Interviewer: The target is the FAD assembly factor SdhE from Granulosicoccus. Its sequence, which may be one domain of the protein, is MNVEAEKLSKLRWRCRRGMRELDQAMRAYLDDHYVAASADEQALFEELQDLQDPDLFKLISGKAKEARYQIILDKMSFTLASRT
The binder is a nanobody, numbered sequentially along the chain as shown, and its starting sequence is QVQLQESGGGSVQAGGSLRLSCVASGSDASKLLMDWYRQAPGKQRELVAGIVIRGHLLYGDFVKGRFTISRDNAKNTVYLQMDSLKPEDTAVYYCAALDPSRDKGLNTYWGHGTQVTVSS

Co-folded model of the target and the binder:
């Protein structure tokens, strides 16, 4: 069994939040950063994915700030800016 | 309700070491994700280190291997071992925590802080 492939498939499914801004941000990090990230950073992204959509949106849109997630949020923002 | 109490701060010369402790007490203390923050006068509070899900660790970029966060689950205590201290590490250090099942990704509990002063 390939545990990493199953984990990535689950993470990709969880990027589908039904809200364009959330989907784009979650996919941006997963596609460009997750696999190359350390195990510690990967766990931090997974912790962020566990948030409810209203709270996740506040962080991604910048309406709330929480320093523990900022490394993930910065990488999301950078990747989204480069894709336009 | 959860309370956090920091200890271990003090004054030290540059190149020295300190070990900070944060004890969590209360009925839900064992479930918490716990972080260390610091704030120097006139600066914004910044993340020093944190405990992530499944025991993974998080460090601020400025730490550069000089600090180590650890946890003793039996005592609900988080430590910050600070080595190779520099004058720019002078700040009040705060313990912070969240319950991942309740707190919506935001630190809900904060300690009172412990002063660290590093002289050149």
């Amino acid at each position: 069994m390939n545990v990493e492939a199953e984990k990535l498939s689950k993470l990709r499914w969880r990027c589908r939040r039904g809200m364009r801004e959330l989907d784009q941000a979650m996919r941006a990090y997963l596609d460009d950063h997750y696999v190359a990230a350390s195990a510690d950073e990967q766990a931090l992204f997974e912790e962020l994915q566990d948030l409810q959509d209203p709270d996740l949106f506040k962080l991604i849109s910048g309406k709330a700030k929480e320093a523990r997630y900022q490394i993930i949020l910065d990488k999301m923002s950078f990747t989204l800016a480069s894709r336009t | 309700q959860v309370q956090l109490q920091e200890s271990g701060g003090g004054s030290v010369q540059a190149g020295g070491s300190l070990r900070l402790s944060c004890v969590a007490s209360g009925s839900d203390a064992s479930k918490l994700l716990m972080d260390w923050y610091r704030q120097a006068p006139g600066k914004q509070r910044e993340l020093v280190a944190g405990i992530v899900i499944r025991g993974h660790l998080l460090y601020g970029d400025f730490v550069k291997g000089r600090f180590t966060i650890s946890r003793d689950n039996a005592k609900n205590t988080v430590y910050l071992q600070m080595d190779s201290l520099k004058p720019e590490d002078t700040a009040v250090y705060y313990c912070a925590a969240l319950d991942p099942s309740r707190d919506k990704g935001l630190n809900t509990y904060w300690g009172h802080g412990t002063q660290v002063t590093v002289s050149s």
Every structure and every outcome discussed here is a computed prediction, not a measurement. The first variant carries Leu106→Asn, in CDR3. A greasy side chain gives way to a polar one of roughly similar size. How does it compare with the starting design, which serves as the first template?

Designer: It is a far poorer predicted binder, so the template stays as it is. In the template, the binder's Leu106 rests against the target's Leu59, on a helix. With Asn106 the model no longer settles on a clear placement, so there are no new contacts to read. A likely reason is that a polar side chain is a poor partner for a greasy leucine.

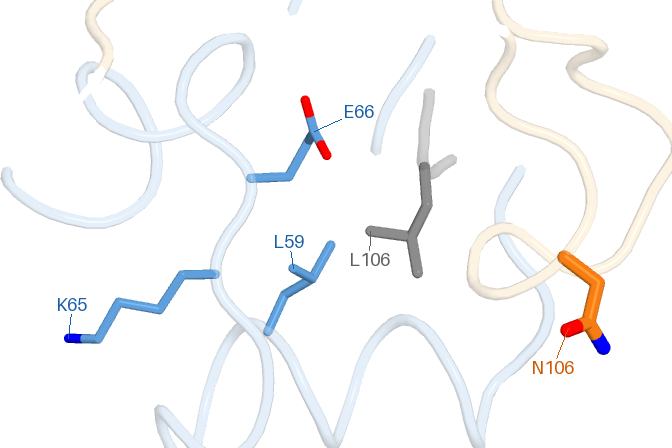
Leu106→Asn laid onto the earlier design's pose, with the old side chain in gray, the new one in orange and target residues Leu59, Lys65 and Glu66 in blue. Dashes in these pictures mark polar contacts in a single prediction; the description keeps to bonds found in a majority of the models.

Interviewer: Staying in CDR3, the next replacement is Thr108→Arg, a small polar residue exchanged for a long, positively charged one. What happens?

Designer: Predicted binding is stronger, and this variant becomes the new template. Thr108 has no steady contact with the target. Arg108 forms a salt bridge with the target's Glu66, in a loop. Two other binder residues also gain contacts: Leu47, in the framework, now touches the target's Ala67, and Arg102 lies against its Gln52. The opposite charges of Arg108 and Glu66 probably account for at least part of the gain.

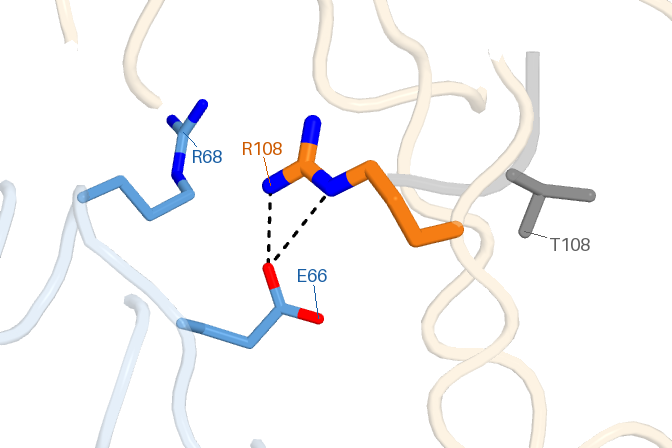
Close-up of Thr108→Arg with target residues Glu66 and Arg68.

Interviewer: With Arg108 now in the template, attention moves to CDR1 and Leu33→Val. Both side chains are greasy, but valine is a little smaller. Does that matter?

Designer: It matters a great deal: the variant scores far below the template, and Leu33 is kept. Leu33 lies against the target's Glu47, on a helix, and Val33 still reaches it. What disappears is a contact elsewhere, between the binder's Arg102 and the target's Gln52. The smaller side chain may cover Glu47 less well, but the listed contacts hardly explain so large a drop.

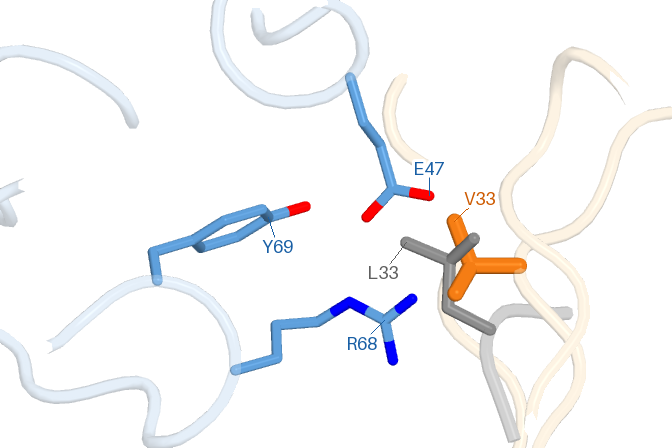
Close-up of Leu33→Val with target residues Glu47, Arg68 and Tyr69.

Interviewer: In CDR2, His56→Ser swaps an aromatic ring for a small hydroxyl side chain. Where does that land?

Designer: Far below the template, which remains unchanged. His56 does two jobs: it nestles against the target's Ala39, Asp40 and Ala43, all helical, and it hydrogen-bonds to Asp40. Ser56 keeps the hydrogen bond and still touches Asp40, but loses both alanines. The binder's Leu57, Leu58 and Arg102 also lose contacts, with the target's Asp40, Leu44 and Gln52 respectively. Serine is probably too small to fill the space the histidine ring occupies.

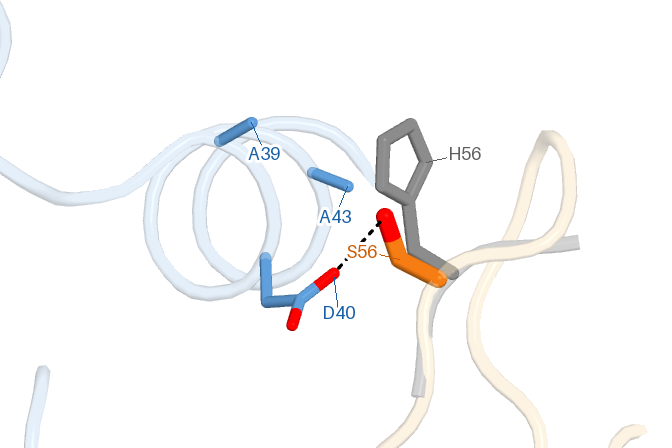
Close-up of His56→Ser with target residues Ala39, Asp40 and Ala43.

Interviewer: Back in CDR1, Leu33→Tyr puts a larger, aromatic side chain where valine has already been tried. Is there a difference?

Designer: There is essentially none between this variant and the template; the two are level as predicted binders, and Leu33 stays. Tyr33 keeps the contact with the target's Glu47 and adds one with its Arg68. The extra contact brings no visible benefit, which is a useful caution: more contacts do not guarantee a better prediction. Tyrosine at least looks tolerated here.

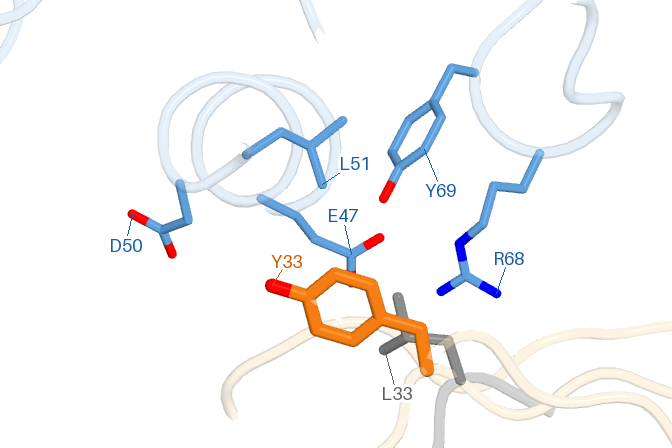
Close-up of Leu33→Tyr with target residues Glu47, Asp50, Leu51, Arg68 and Tyr69.

Interviewer: The next variant has Leu58→Gly, in CDR2, which removes the side chain altogether. What does the prediction say?

Designer: Predicted binding is far weaker, so the template keeps Leu58. That leucine sits against two helical target residues, Leu44 and Arg68. With Gly58 the model finds no placement it can trust. Glycine has no side chain to cover either residue, which probably explains much of the loss.

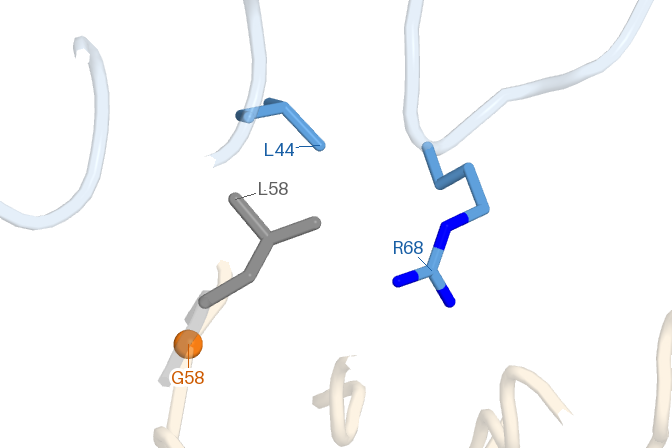
Leu58→Gly laid onto the earlier design's pose, with target residues Leu44 and Arg68.

Interviewer: Ile53→Leu, also in CDR2, is about as mild as a replacement gets: same size, same greasiness, different branching. Does the model notice?

Designer: It does. The variant is a poorer predicted binder, though not drastically so, and Ile53 is retained. In the template, Ile53 touches the target's Ala43, Glu46 and Glu47, while its backbone hydrogen-bonds to Glu47. Leu53 keeps the backbone bond and both glutamate contacts but gives up Ala43. Since the two side chains differ only in shape, the fit against that small alanine is the likely issue.

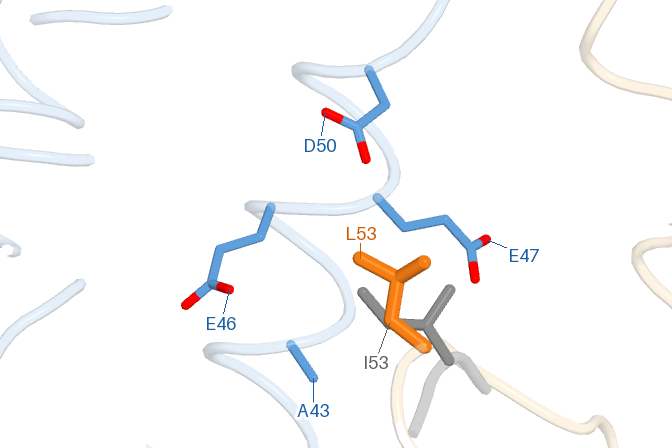
Close-up of Ile53→Leu with target residues Ala43, Glu46, Glu47 and Asp50.

Interviewer: Next comes Leu57→Asp, between His56 and Leu58 in CDR2. A greasy residue becomes a negatively charged one. How does it fare?

Designer: It scores far below the template, so Leu57 remains. The one contact recorded for Leu57 comes from its backbone, which hydrogen-bonds to the target's Asp40. With Asp57 no dependable placement emerges. A negative side chain near the negative Asp40 is plausibly unwelcome, though this variant alone cannot show that charge is the whole story.

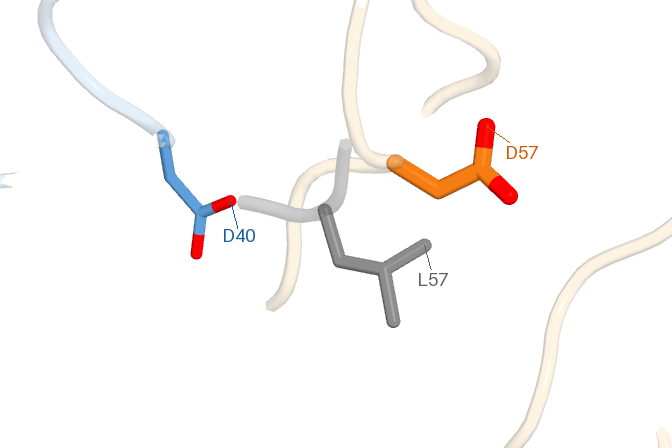
Close-up of Leu57→Asp with target residue Asp40.

Interviewer: In CDR1, Asp35→Ala trades a charged side chain for a small neutral one. What is the effect?

Designer: The variant is a far poorer predicted binder, and the template holds. Asp35 makes a salt bridge with the target's Arg68. Ala35 has no charge with which to replace it, and the model loses its clear placement of the binder. Losing that charge pairing is the simplest explanation.

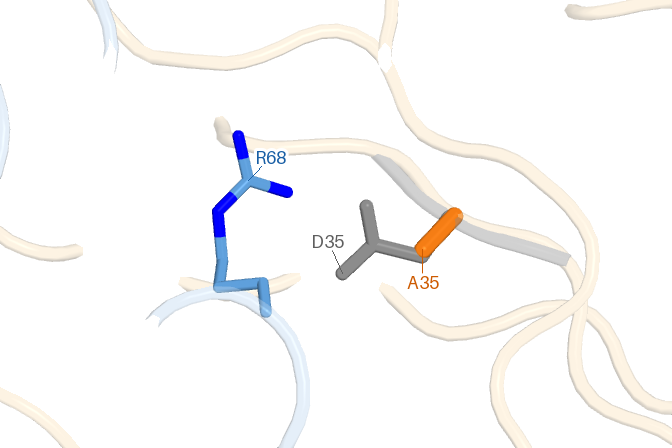
Asp35→Ala laid onto the earlier design's pose, with target residue Arg68.

Interviewer: Position 33 returns with Leu33→Trp, the largest aromatic side chain. Valine and tyrosine have already been seen there. Where does tryptophan fall?

Designer: Below the template, by a clear but not extreme margin, so Leu33 stays once more. Trp33 keeps the target's Glu47 and adds Leu51 and Tyr69. Meanwhile, the binder's Arg102 loses its contact with the target's Gln52. On paper the new side chain touches more of the target, so the contacts do not explain the weaker result. Its bulk may be awkward here, but that is only a guess.

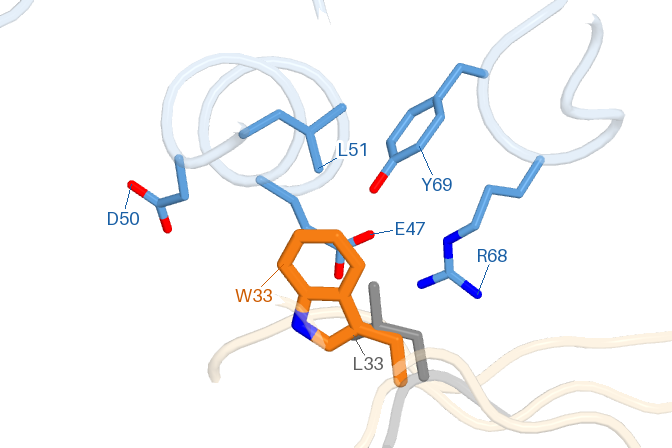
Close-up of Leu33→Trp with target residues Glu47, Asp50, Leu51, Arg68 and Tyr69.

Interviewer: His56→Tyr keeps an aromatic ring at position 56, unlike the earlier serine. Is that enough?

Designer: No; predicted binding is far weaker, and the template keeps His56. Tyr56 still rests against the target's Ala39, Asp40 and Ala43, but the hydrogen bond to Asp40 is gone. Arg102 also loses its contact with the target's Gln52. Serine kept the hydrogen bond and lost much of the packing; tyrosine does the reverse. Together they suggest that histidine is favored because it does both.

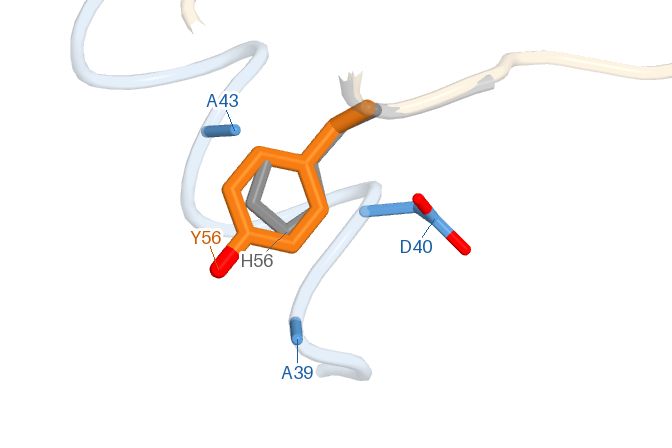
Close-up of His56→Tyr with target residues Ala39, Asp40 and Ala43.

Interviewer: At position 57, Leu57→Trp offers a large aromatic side chain instead of the charged one tried before. Does the template change?

Designer: The template is unchanged, because this variant scores far below it. Again, the reference point is the hydrogen bond from Leu57's backbone to the target's Asp40, and again the model gives no clear placement after the replacement. Tryptophan carries no charge, so repulsion from Asp40 cannot be the general explanation at this position. The contacts leave the preference for leucine unexplained.

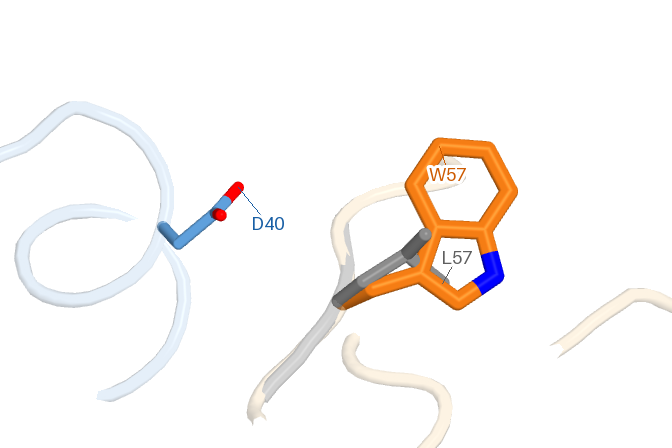
Close-up of Leu57→Trp with target residue Asp40.

Interviewer: Leu98→Asp brings a negative charge to the start of CDR3. What does that do?

Designer: It makes a far poorer predicted binder, so Leu98 is retained. In the template, Leu98 lies against the target's loop residue Glu66. Once aspartate takes its place, the model cannot position the complex with confidence. Two negative side chains facing each other would be expected to repel, and the greasy contact is lost as well.

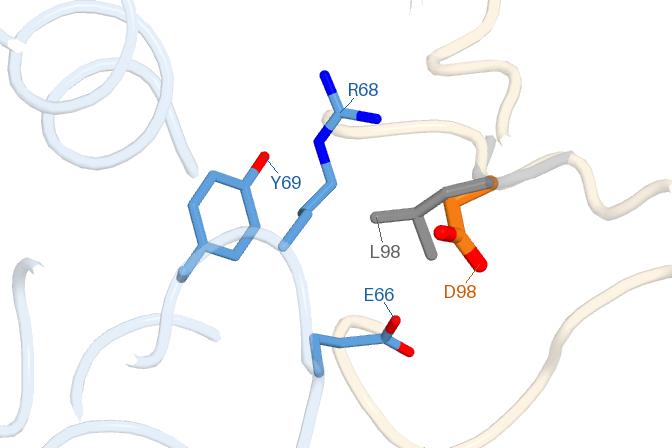
Leu98→Asp laid onto the earlier design's pose, with target residues Glu66, Arg68 and Tyr69.

Interviewer: Further along CDR3, Asn107→Glu also introduces a negative charge, this time in place of a neutral polar side chain and right beside Arg108. What is the result?

Designer: This variant scores above the template and replaces it, so Glu107 is carried forward together with Arg108. Neither Asn107 nor Glu107 has a steady contact with the target. The changes lie elsewhere in the loop: the backbones of Pro100 and Ser101 now hydrogen-bond to the target's Gln52, and the backbone of Gly105 to its Asp55. Arg102 gives up its contact with Gln52. The benefit therefore looks indirect, perhaps through the way CDR3 settles, but the contacts do not show how the glutamate brings it about.

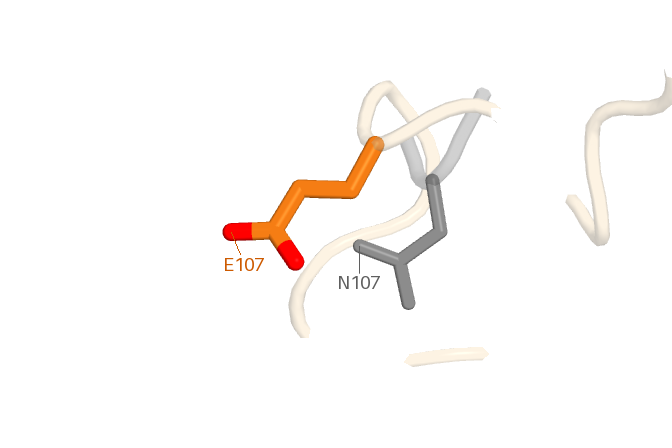
Close-up of Asn107→Glu, with no target residue close enough to be drawn.

Interviewer: Against that updated template, Leu33→Gly strips position 33 of its side chain. How does it compare?

Designer: Predicted binding is far weaker, and the template stands. Gly33 makes only marginal contact with the target's Glu47 and Arg68. Other parts of the binder shift too: Ile53 loses Ala43 and Glu46, and Leu57 loses its backbone bond to Asp40. Arg54 pairs with the target's Asp50 but comes near its Arg14, a like charge, while Pro100 gains Leu51. The new contacts evidently do not compensate. The missing side chain is the probable root of the loss.

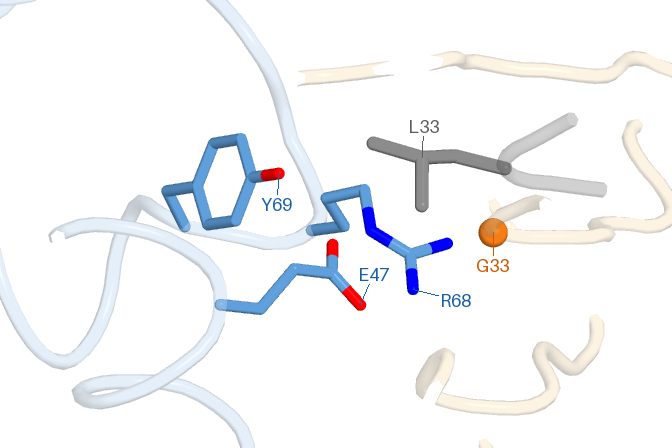
Close-up of Leu33→Gly with target residues Glu47, Arg68 and Tyr69.

Interviewer: Val52→Arg, in CDR2, exchanges a compact greasy side chain for a long positive one. Arginine did form a salt bridge at position 108, so what about here?

Designer: Here the variant is a far poorer predicted binder, and Val52 stays. Val52 sits against the target's Ala43, Leu44 and Glu47. Arg52 does form a salt bridge with Glu47, but it abandons Ala43 and Leu44 and comes close to the positively charged Arg68. Leu47, Ile51 and Ile53 also lose contacts, with Ala67, Arg68 and Ala43 respectively. One favorable charge pair probably cannot repay the lost greasy contact and the nearby like charge.

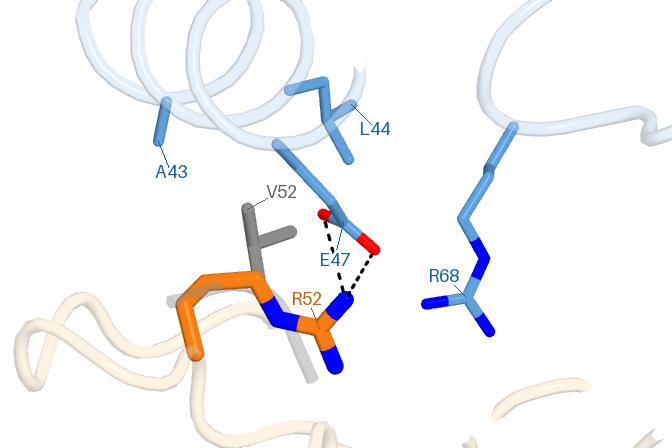
Close-up of Val52→Arg with target residues Ala43, Leu44, Glu47 and Arg68.

Interviewer: Leu57→Asn puts a neutral polar side chain at position 57, after aspartate and tryptophan. What does it add to the picture?

Designer: It scores far below the template, which does not change. As with the other two, the model offers no reliable placement, so the fate of the backbone bond to the target's Asp40 cannot be read. Charged, aromatic and neutral polar side chains all fail to match leucine in the predictions, for reasons the contacts do not reveal.

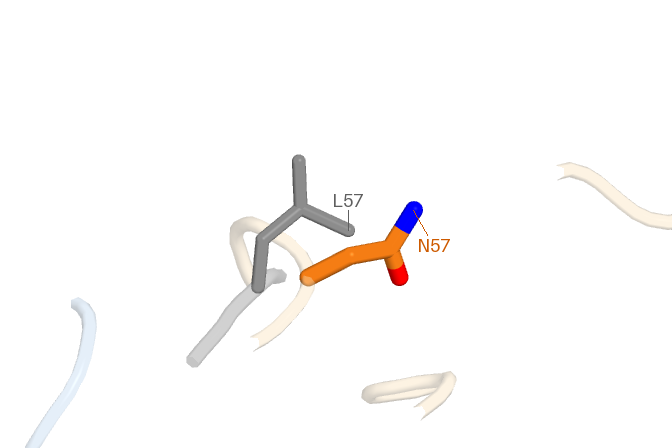
Close-up of Leu57→Asn, with no target residue close enough to be drawn.

Interviewer: That is the last variant. Which design finishes as the overall best?

Designer: The one combining Thr108→Arg/Asn107→Glu. It is a far better predicted binder than the starting design, although confidence in its modelled interface is only moderate. Its sequence is QVQLQESGGGSVQAGGSLRLSCVASGSDASKLLMDWYRQAPGKQRELVAGIVIRGHLLYGDFVKGRFTISRDNAKNTVYLQMDSLKPEDTAVYYCAALDPSRDKGLERYWGHGTQVTVSS

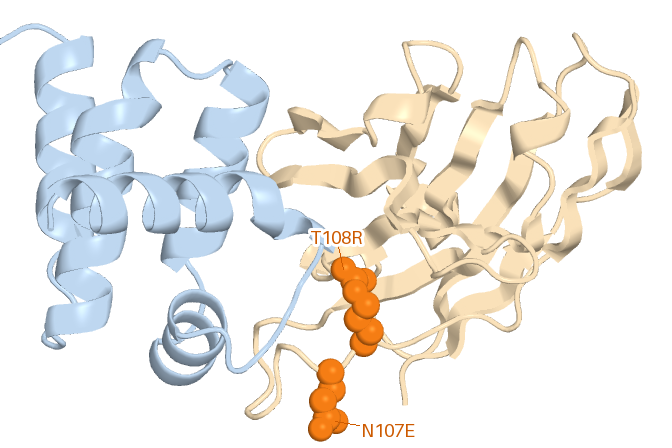
The whole final complex, with the target in pale blue, the binder in pale orange and the replaced side chains, Glu107 and Arg108, as orange spheres.

Interviewer: What, then, does this target want from a binder?

Designer: The predictions favor a greasy CDR2 surface against the helical patch around Ala43, Leu44 and Glu47. Val52 and Leu58 serve it with compact or medium-sized greasy side chains, and Ile53 is preferred even over leucine. Position 56 favors a side chain that can both cover the alanines and hydrogen-bond to Asp40; histidine does so, while serine and tyrosine each manage half. Position 57 favors leucine over every alternative tried, for reasons still unclear.

In CDR1, a negative charge at position 35 suits the target's Arg68. Position 33 favors leucine or tyrosine, with valine, glycine and tryptophan all weaker, so neither size nor contact count alone is a guide.

In CDR3, greasy residues are favored at 98 and 106, beside the target's Glu66 and Leu59. A positive charge at 108 suits Glu66. Glutamate at 107 helps in the predictions without touching the target, so its role is best treated as indirect and uncertain.

What to avoid follows from the same results: polar or charged side chains in place of the greasy contacts, a negative charge facing Glu66, a positive one crowding Arg68, and glycine where a side chain does the covering. A new salt bridge is most promising where it displaces nothing useful, as at 108, and least so where it costs good packing, as at 52.